# Binder design against a cyclic nucleotide-binding domain-containing protein from Thalassomonas

Target sequence: MLPLDKIPLLRLMEIANRLDFFEQFSLDEKKSLLDEKARCYICKKGQHLQKEGEYDNNFFLILSGEVSIKRAKDKTPLGQVHPGEFIGEGSFIANKPRSTSARAETDVILLCLDREKLSQLSVKIREKVKDAIISGMAKRIVKLNDINARYRQHAQPDTTKAMPD

Starting minibinder sequence: MTEAERLEQIDAQIELNEEKLQQLFPFFAEDGSANPARRRRVARRLLRRLRRIRRARRRRRRRS

Here is the predicted structure of the unmutated complex.
């Protein structure tokens, strides 16, 4: 359960201006996203944003703080979610249970969107959110490819490029 | 964290991101979107790339 809190719009705008996600939005569009106070929440350190297997009718954008992702079948957390990244967008769109649990590793400020809140936004803003989601996926996949390539090169540094296998 | 734990983490992340991209694909392909063809092309490209990474991980695990 996410705690409710009052976050001044000025502070939200300062946070947003530091994130690449918001660079594509005009001032008025940022205000449309952030000025609806029912969209922004604080999740205290140690609390869950979502739990694996639960149905939630929303998804999140992390504005500030750090979140860890875990599945019950994994011994270690899958990784962290950073400011400017999304949580729960896949399961929200597919109407499926959450695939992971997400826990606040610091106090977290987040933007929460559901179908009602999305319908209140302009088509232009909704389209920019779609573009930001796919851009975020692209960045994540590039990062995974780079990490995987690094471990491959450490195993066979000079010979892997020559295809000796 | 050990190298083995890191590699397991990478494999789990690949699995999750493939699932997420498949879940998002209808959203990007919706009629009435401003740029549905572009988003579909990008989504297909990303899915192909992720599947290549996954296959490469599986082959390397079997050989070691």
């Amino acid at each position: 359960m996410l705690p409710l809190d009052k976050i001044p719009l000025l502070r939200l705008m300062e946070i947003a201006n530091r994130l690449d996600f918001f660079e594509q939005f005009s001032l008025d569009e940022k205000k449309s996203l952030l000025d609806e106070k029912a969209r922004c929440y604080i999740c205290k350190k140690g609390q869950h944003l979502q739990k694996e297997g639960e149905y939630d009718n929303n998804f999140f954008l992390i504005l500030s703080g750090e979140v860890s992702i875990k599945r019950a079948k994994d011994k270690t957390p899958l990784g962290q979610v950073h400011p400017g990244e999304f949580i729960g967008e896949g399961s929200f769109i597919a109407n499926k249970p959450r695939s992971t649990s997400a826990r606040a590793e610091t106090d977290v400020i987040l933007l929460c969107l559901d179908r009602e809140k999305l319908s209140q936004l302009s088509v232009k803003i909704r389209e920019k959110v779609k573009d930001a989601i796919i851009s975020g996926m692209a960045k994540r996949i590039v990062k995974l490819n780079d990490i995987n390539a690094r471990y491959r090169q450490h195993a066979q540094p000079d010979t892997t490029k020559a295809m000796p296998d | 964290m050990t190298e083995a734990e890191r590699l397991e983490q990478i494999d789990a992340q690949i699995e999750l991101n493939e699932e997420k991209l498949q879940q998002l694909f209808p959203f990007f392909a919706e009629d009435g979107s401003a740029n549905p063809a572009r988003r579909r092309r990008v989504a297909r490209r990303l899915l192909r790339r992720l599947r290549r990474i996954r296959r490469a991980r599986r082959r390397r695990r079997r050989r070691s």

All structures and binding effects described here were predicted by computation, and none was measured.

## Round 1: Gln23 to Asn and Ala43 to Leu

Predicted binding improved, making this design the current lead. On the binder's first helix, the shorter Asn23 hydrogen-bonded to target Lys96 instead of the Ser91 backbone. On the second helix, Leu43 just reached target Ile134. Either swap could have supplied the gain.

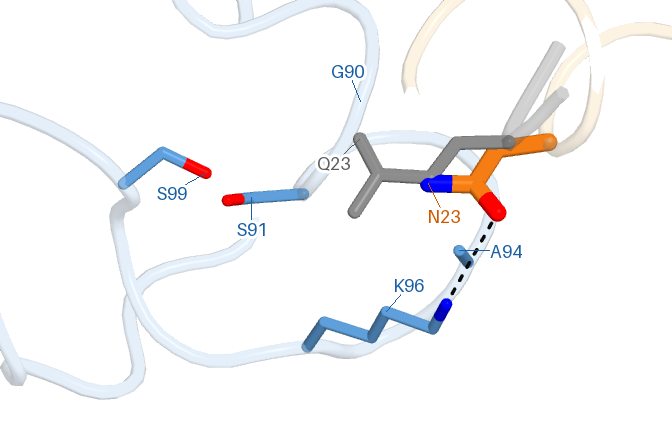
Gln23 to Asn, with the old side chain gray, the new one orange, and target residues including Ser91, Ala94 and Lys96 blue. The close-ups each come from a single predicted structure, whose polar contacts are dashed; the discussion ignores those that don't recur across predictions.

## Round 2: Lys20 to Gly and Arg63 to Ala

These swaps left predicted binding unchanged and were not kept. Gly20 gave up a salt bridge to target Glu89 but also removed a positive charge near target Arg140, so the effects may have cancelled. Neither residue at position 63 made a lasting contact.

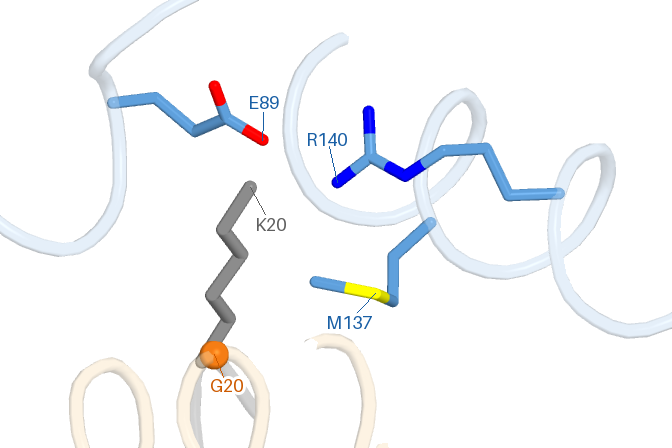
Lys20 to Gly near target Glu89, Met137 and Arg140.

## Round 3: Ile14 to Leu, Arg39 to Gln, Arg49 to Ala and Arg63 to Tyr

The combination was computed to be neutral, so the current lead stood. Gln39 replaced salt bridges to target Glu127 and Asp131 with hydrogen bonds, suggesting that an uncharged polar group could serve there. Leu14 still met target Leu144, Ala49 shed only faint contacts, and Tyr63 reached target Met163 and Pro164.

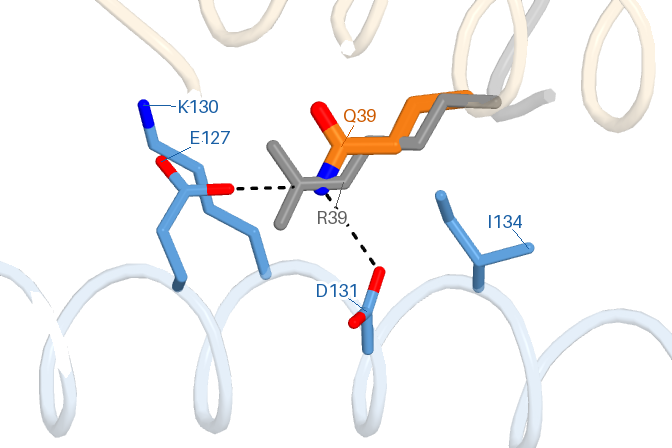
Arg39 to Gln beside target Glu127, Lys130, Asp131 and Ile134.

## Round 4: Val42 to Tyr and Leu46 to Phe

A predicted loss ruled out this pair. On the second helix, position 42 lost its packing against target Ile134, and position 46 lost target Ile141. The binder shifted, perhaps to accommodate the rings, and its Glu15 no longer bridged to target Arg71 and Lys73.

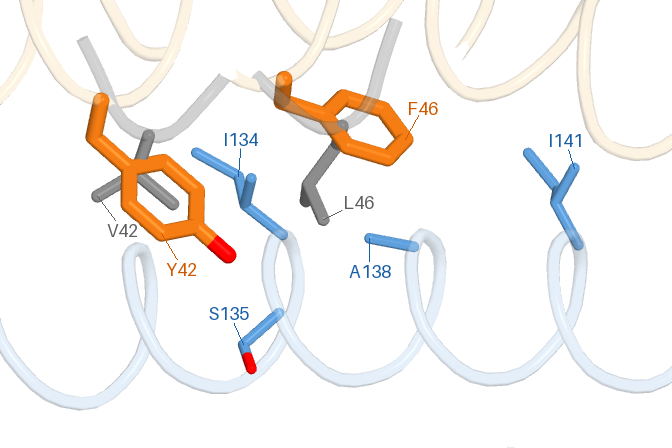
Val42 to Tyr and Leu46 to Phe near target Ile134, Ala138 and Ile141, with the old binder overlaid on the new pose.

## Round 5: Phe28 to Asn and Ala56 to Ile

Predicted binding held level, and neither swap was adopted. Asn28 abandoned the ring's contacts with target Lys130, Ile133 and Ile134, while Ile56 only grazed target Asn148 and Arg152. New packing by binder Asn17 and Leu50 may have compensated.

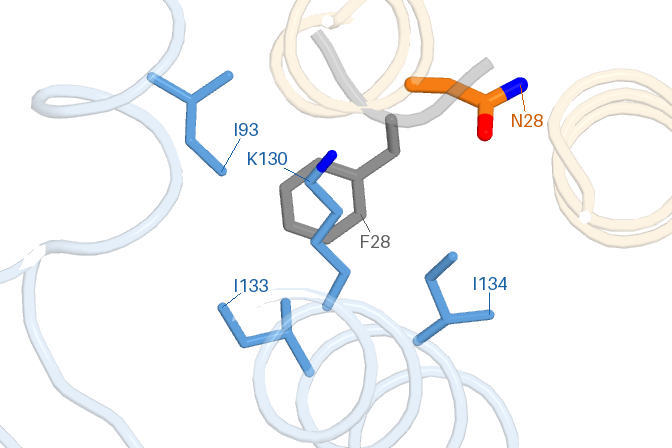
Phe28 to Asn near target Lys130, Ile133 and Ile134.

## Round 6: Ala12 to Glu and Arg57 to Lys

This pair was computed to be strongly unfavorable. Glu12 formed a salt bridge with target Arg71 but sat near the like-charged Asp74, and binder Glu15 lost both its bridges, possibly through competition. The shorter Lys57 kept little of arginine's contact with target Asn148.

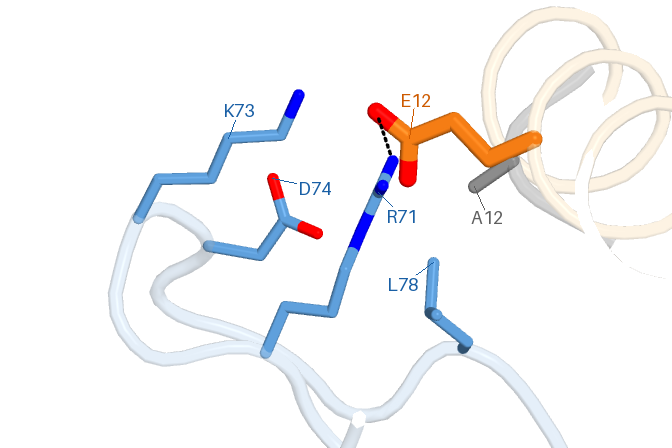
Ala12 to Glu among target Arg71, Lys73, Asp74 and Leu78.

## Round 7: Ala34 to Arg and Arg38 to Lys

With predicted binding unchanged, the current lead stayed. Lys38 lost the salt bridge to target Asp131, while Arg34, in the binder's loop, lay against target Glu127 and hydrogen-bonded to it through its own backbone. The trade may have been even.

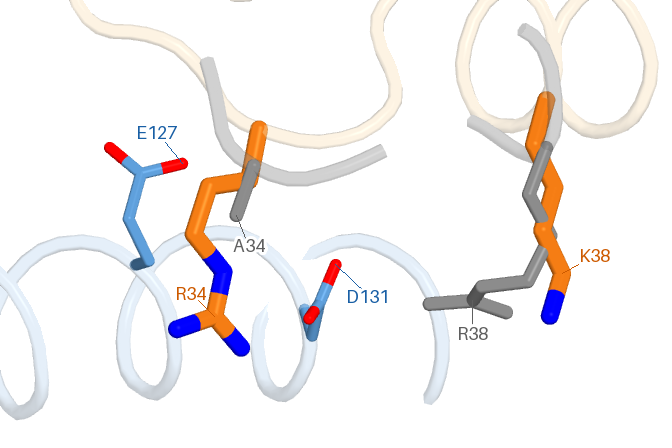
Ala34 to Arg and Arg38 to Lys near target Glu127 and Asp131.

## Round 8: Arg6 to Trp and Gln9 to His

Together, these swaps were expected to hurt binding. Trp6 rested on target Ile147 and Tyr151, and His9 on target Leu78, but the old residues' hydrogen bonds to Tyr151 and the target's Pro77 backbone disappeared. The added packing apparently fell short of replacing them.

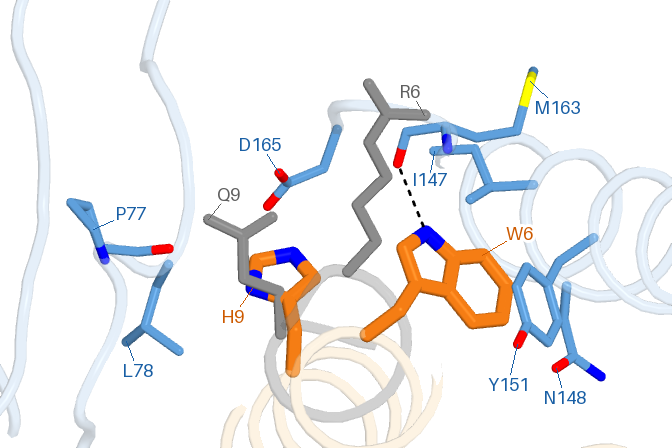
Arg6 to Trp and Gln9 to His near target Pro77, Leu78, Ile147 and Tyr151.

## Round 9: Gln13 to His and Leu21 to Gln

Predicted binding was sharply reduced. His13 preserved the hydrogen bond to the target's Leu78 backbone, and Gln21 still touched target Met137, so the contacts did not explain the loss. Placing a polar amide against hydrophobic methionine was one possible cost.

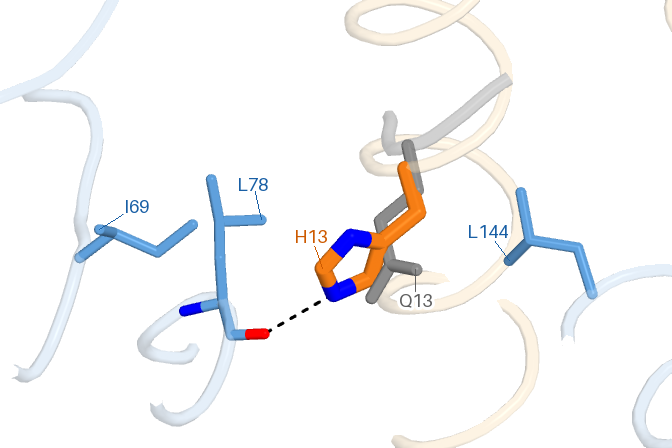
Gln13 to His beside target Ile69, Leu78 and Leu144.

## Round 10: Leu50 to Phe and Ile53 to Thr

The result was a predicted loss. Phe50 made fuller contact with target Ile141, but the smaller, more polar Thr53 lost target Asn148 and kept only Asn145. Binder Glu15 again lost its salt bridges, so the cause may not have been local.

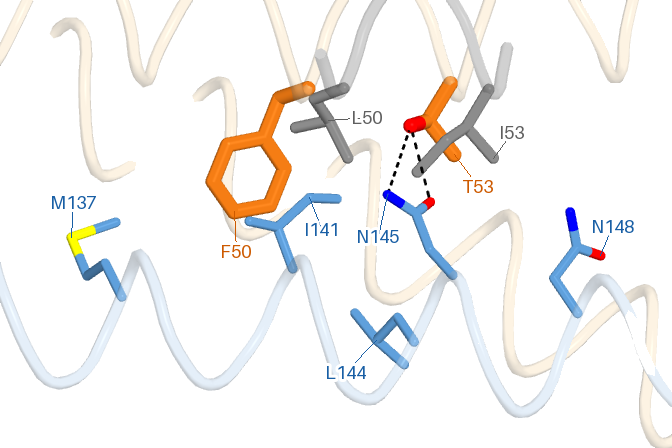
Leu50 to Phe and Ile53 to Thr along target Ile141, Asn145 and Asn148.

## Round 11: Arg6 to Tyr and Leu46 to Phe

These swaps brought a large predicted loss. Tyr6 lay against target Ile147 and Tyr151 without arginine's hydrogen bond, and Phe46 retained target Ala138 and Ile141. Binder Arg57 lost target Asn148, but such modest changes hardly accounted for the size of the effect.

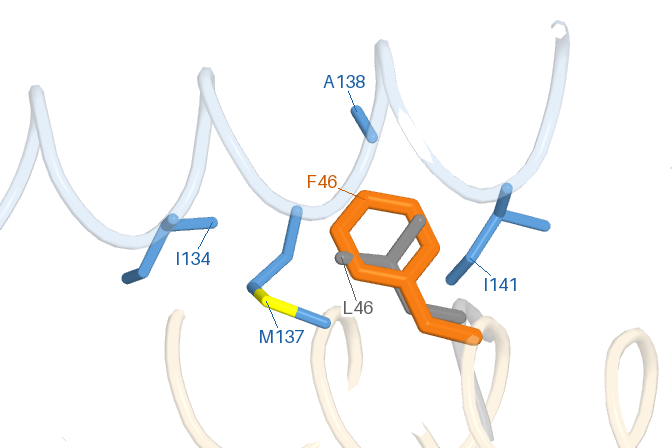
Leu46 to Phe near target Met137, Ala138 and Ile141.

## Round 12: Phe28 to Trp and Arg39 to Ala

The pair was expected to hurt binding badly. Ala39 lost all of arginine's contacts, including the bridges to target Glu127 and Asp131, while Trp28 kept target Lys130 and Ile134 but lost Ile133. Since Gln39 had been tolerated, missing polar contacts were a plausible cause, though tryptophan's bulk could also have mattered.

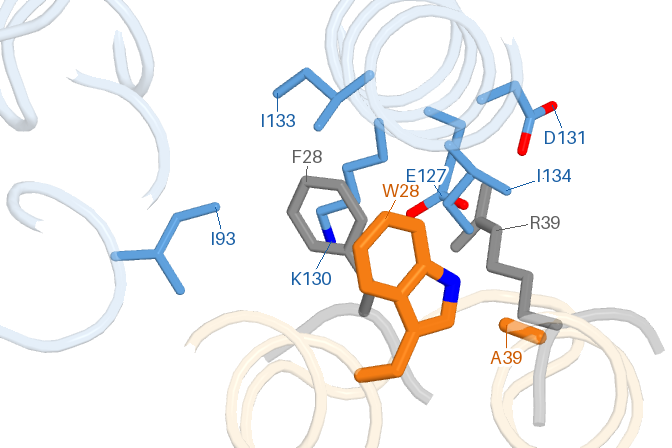
Phe28 to Trp and Arg39 to Ala near target Glu127, Lys130, Asp131 and Ile134.

## Round 13: Asn23 to Lys and Arg60 to Tyr

Predicted binding was about the same, and both swaps were set aside. Lys23 hydrogen-bonded to target Ser91 and Ser99 instead of Lys96. Tyr60 removed a like charge beside target Arg152 and reached Ala155, yet the extra contacts brought no evident advantage.

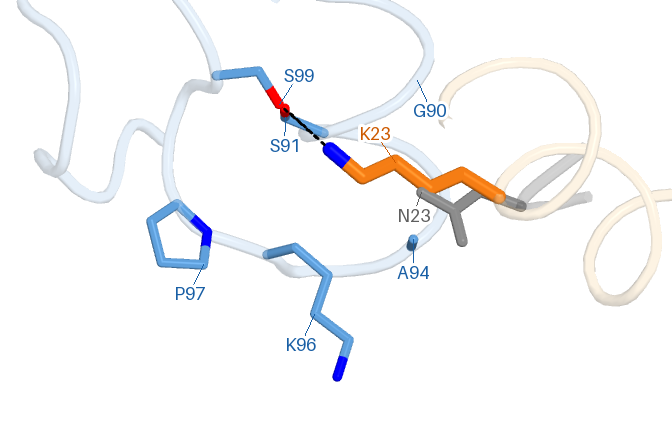
Asn23 to Lys among target Ser91, Ala94, Lys96 and Ser99.

## Round 14: Glu15 to Pro and Leu46 to Gln

This combination was computed to be unfavorable. Pro15 erased the salt bridges to target Arg71 and Lys73 and, lacking a backbone amide hydrogen, may have strained the first helix. Polar Gln46 kept target Ala138 but lost hydrophobic Ile141.

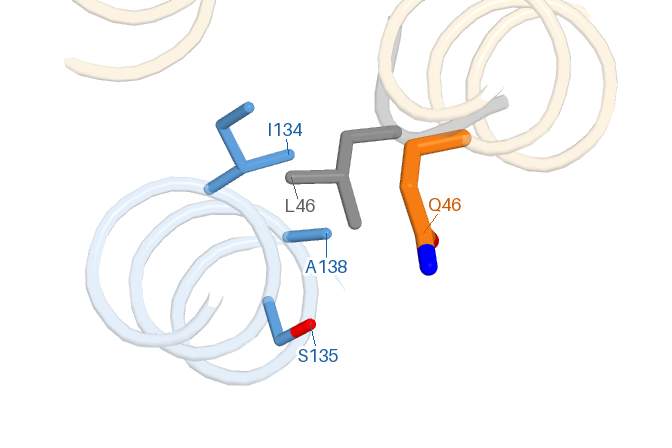
Leu46 to Gln near target Ile134, Ser135 and Ala138, with the old binder overlaid on the new pose.

## Round 15: Ile10 to Phe and Ala56 to Glu

A predicted gain carried both swaps into the current lead. The larger Phe10 added target Leu144 and Asn148 to existing contacts with Ile147 and Tyr151. Where alanine had only brushed target Arg152, Glu56 formed a salt bridge with it and also hydrogen-bonded to Asn148.

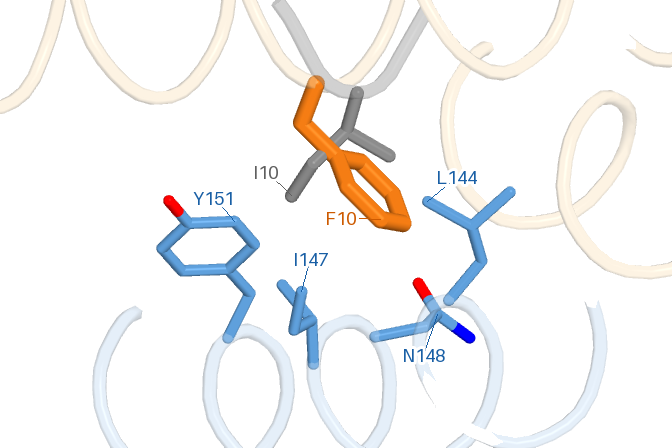
Ile10 to Phe against target Leu144, Ile147, Asn148 and Tyr151.

## Round 16: Lys20 to Asp and Phe27 to Trp

Predicted binding fell far below that of the current lead. With its charge reversed, position 20 paired with target Lys96 instead of Glu89. Trp27 stayed against target Phe92, Ile93 and Lys130 but exchanged Leu118 for Ile133. The binder shifted and lost contacts as far away as its Leu7 and Gln9, suggesting a poorer overall fit.

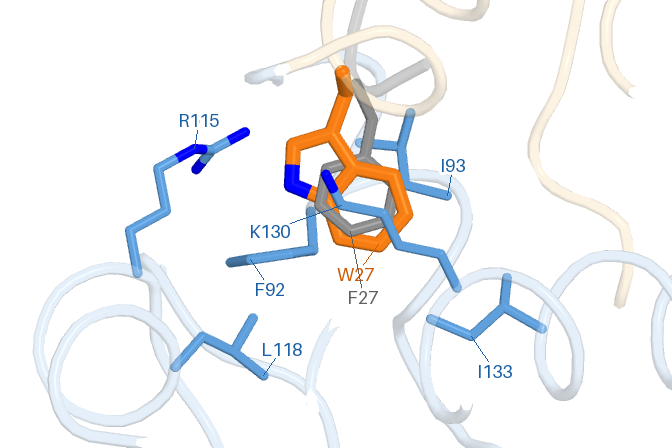
Phe27 to Trp among target Phe92, Ile93, Leu118, Lys130 and Ile133.

## Round 17: Glu3 to Tyr, Lys20 to Gly, Pro26 to Glu and Ala34 to Gly

The set was computed to be favorable, and all four swaps joined the current lead. Tyr3 settled against target Tyr151, which glutamate had only skimmed, and Glu26 bridged to target Lys96 from a previously unengaged position. Gly20 dropped the bridge to target Glu89, and Gly34 a backbone hydrogen bond to target Glu127. Tyr3 and Glu26 seemed the likelier contributors, although neither was tested alone.

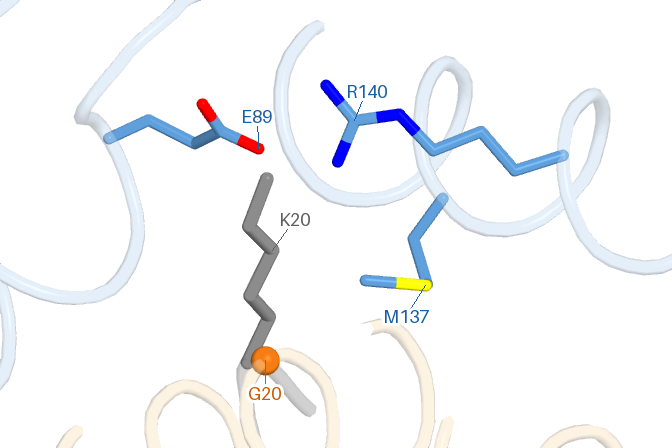
Lys20 to Gly beside target Glu89, Met137 and Arg140.

## Round 18: Phe10 to Ile and Arg49 to Ile

Predicted binding was unchanged, so the current lead remained. Ile10 gave up target Leu144 and Asn148, while Ile49 met target Ile141 as arginine had. This hinted that Glu56 mattered more than Phe10 in round 15, unless Ile49 masked a loss here.

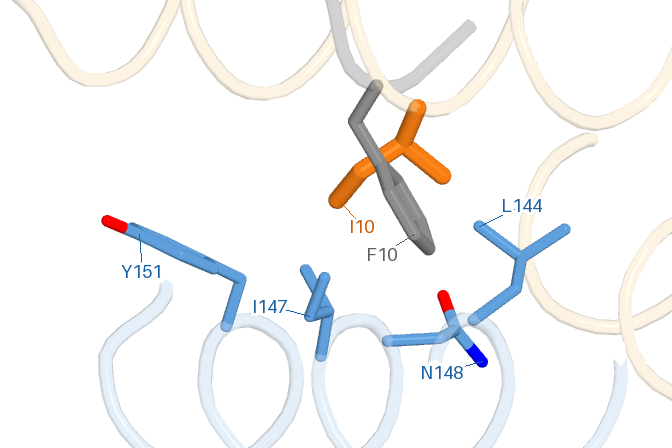
Phe10 to Ile near target Leu144, Ile147, Asn148 and Tyr151.

## The final design and what the predictions favored

The best design came from round 17, with predicted binding greatly improved over the start and a confidently modelled interface. It carried the swaps from rounds 1, 15 and 17: Tyr3, Phe10, Gly20, Asn23, Glu26, Gly34, Leu43 and Glu56.

Final sequence: MTYAERLEQFDAQIELNEEGLQNLFEFFAEDGSGNPARRRRVLRRLLRRLRRIRRERRRRRRRS

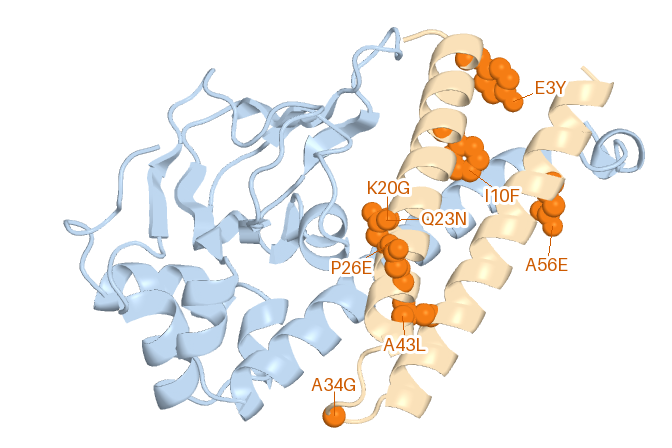
The final complex, with the target pale blue, the binder pale orange and side chains that differ from the start as orange spheres.

The predictions favored a hydrophobic binder face along the target helix from Ile133 to Tyr151. Binder Tyr3, Leu7 and either Phe or Ile at 10 covered Tyr151. Aliphatic residues at binder positions 21, 24, 42, 46, 50 and 53 lined the rest, while Phe27 met target Ile93.

Around that face, they favored acidic side chains at binder positions 15, 26 and 56, opposite target Arg71 and Lys73, Lys96, and Arg152 respectively. Hydrogen-bonding side chains suited binder positions 9, 13 and 23, and Arg or Gln suited 39. Binder Lys20, Phe28 and Arg38 appeared replaceable, though not by every residue.

Because swaps always came in groups, the warnings remained inferences. The predictions argued most consistently against replacing binder Leu46 with Phe or Gln and against disturbing the salt bridges of Glu15. They also disfavored binders with aromatics at 6, 42 or 50, tryptophan at 27 or 28, histidine at 9 or 13, acids at 12 or 20, polar residues at 21 or 53, or alanine at 39.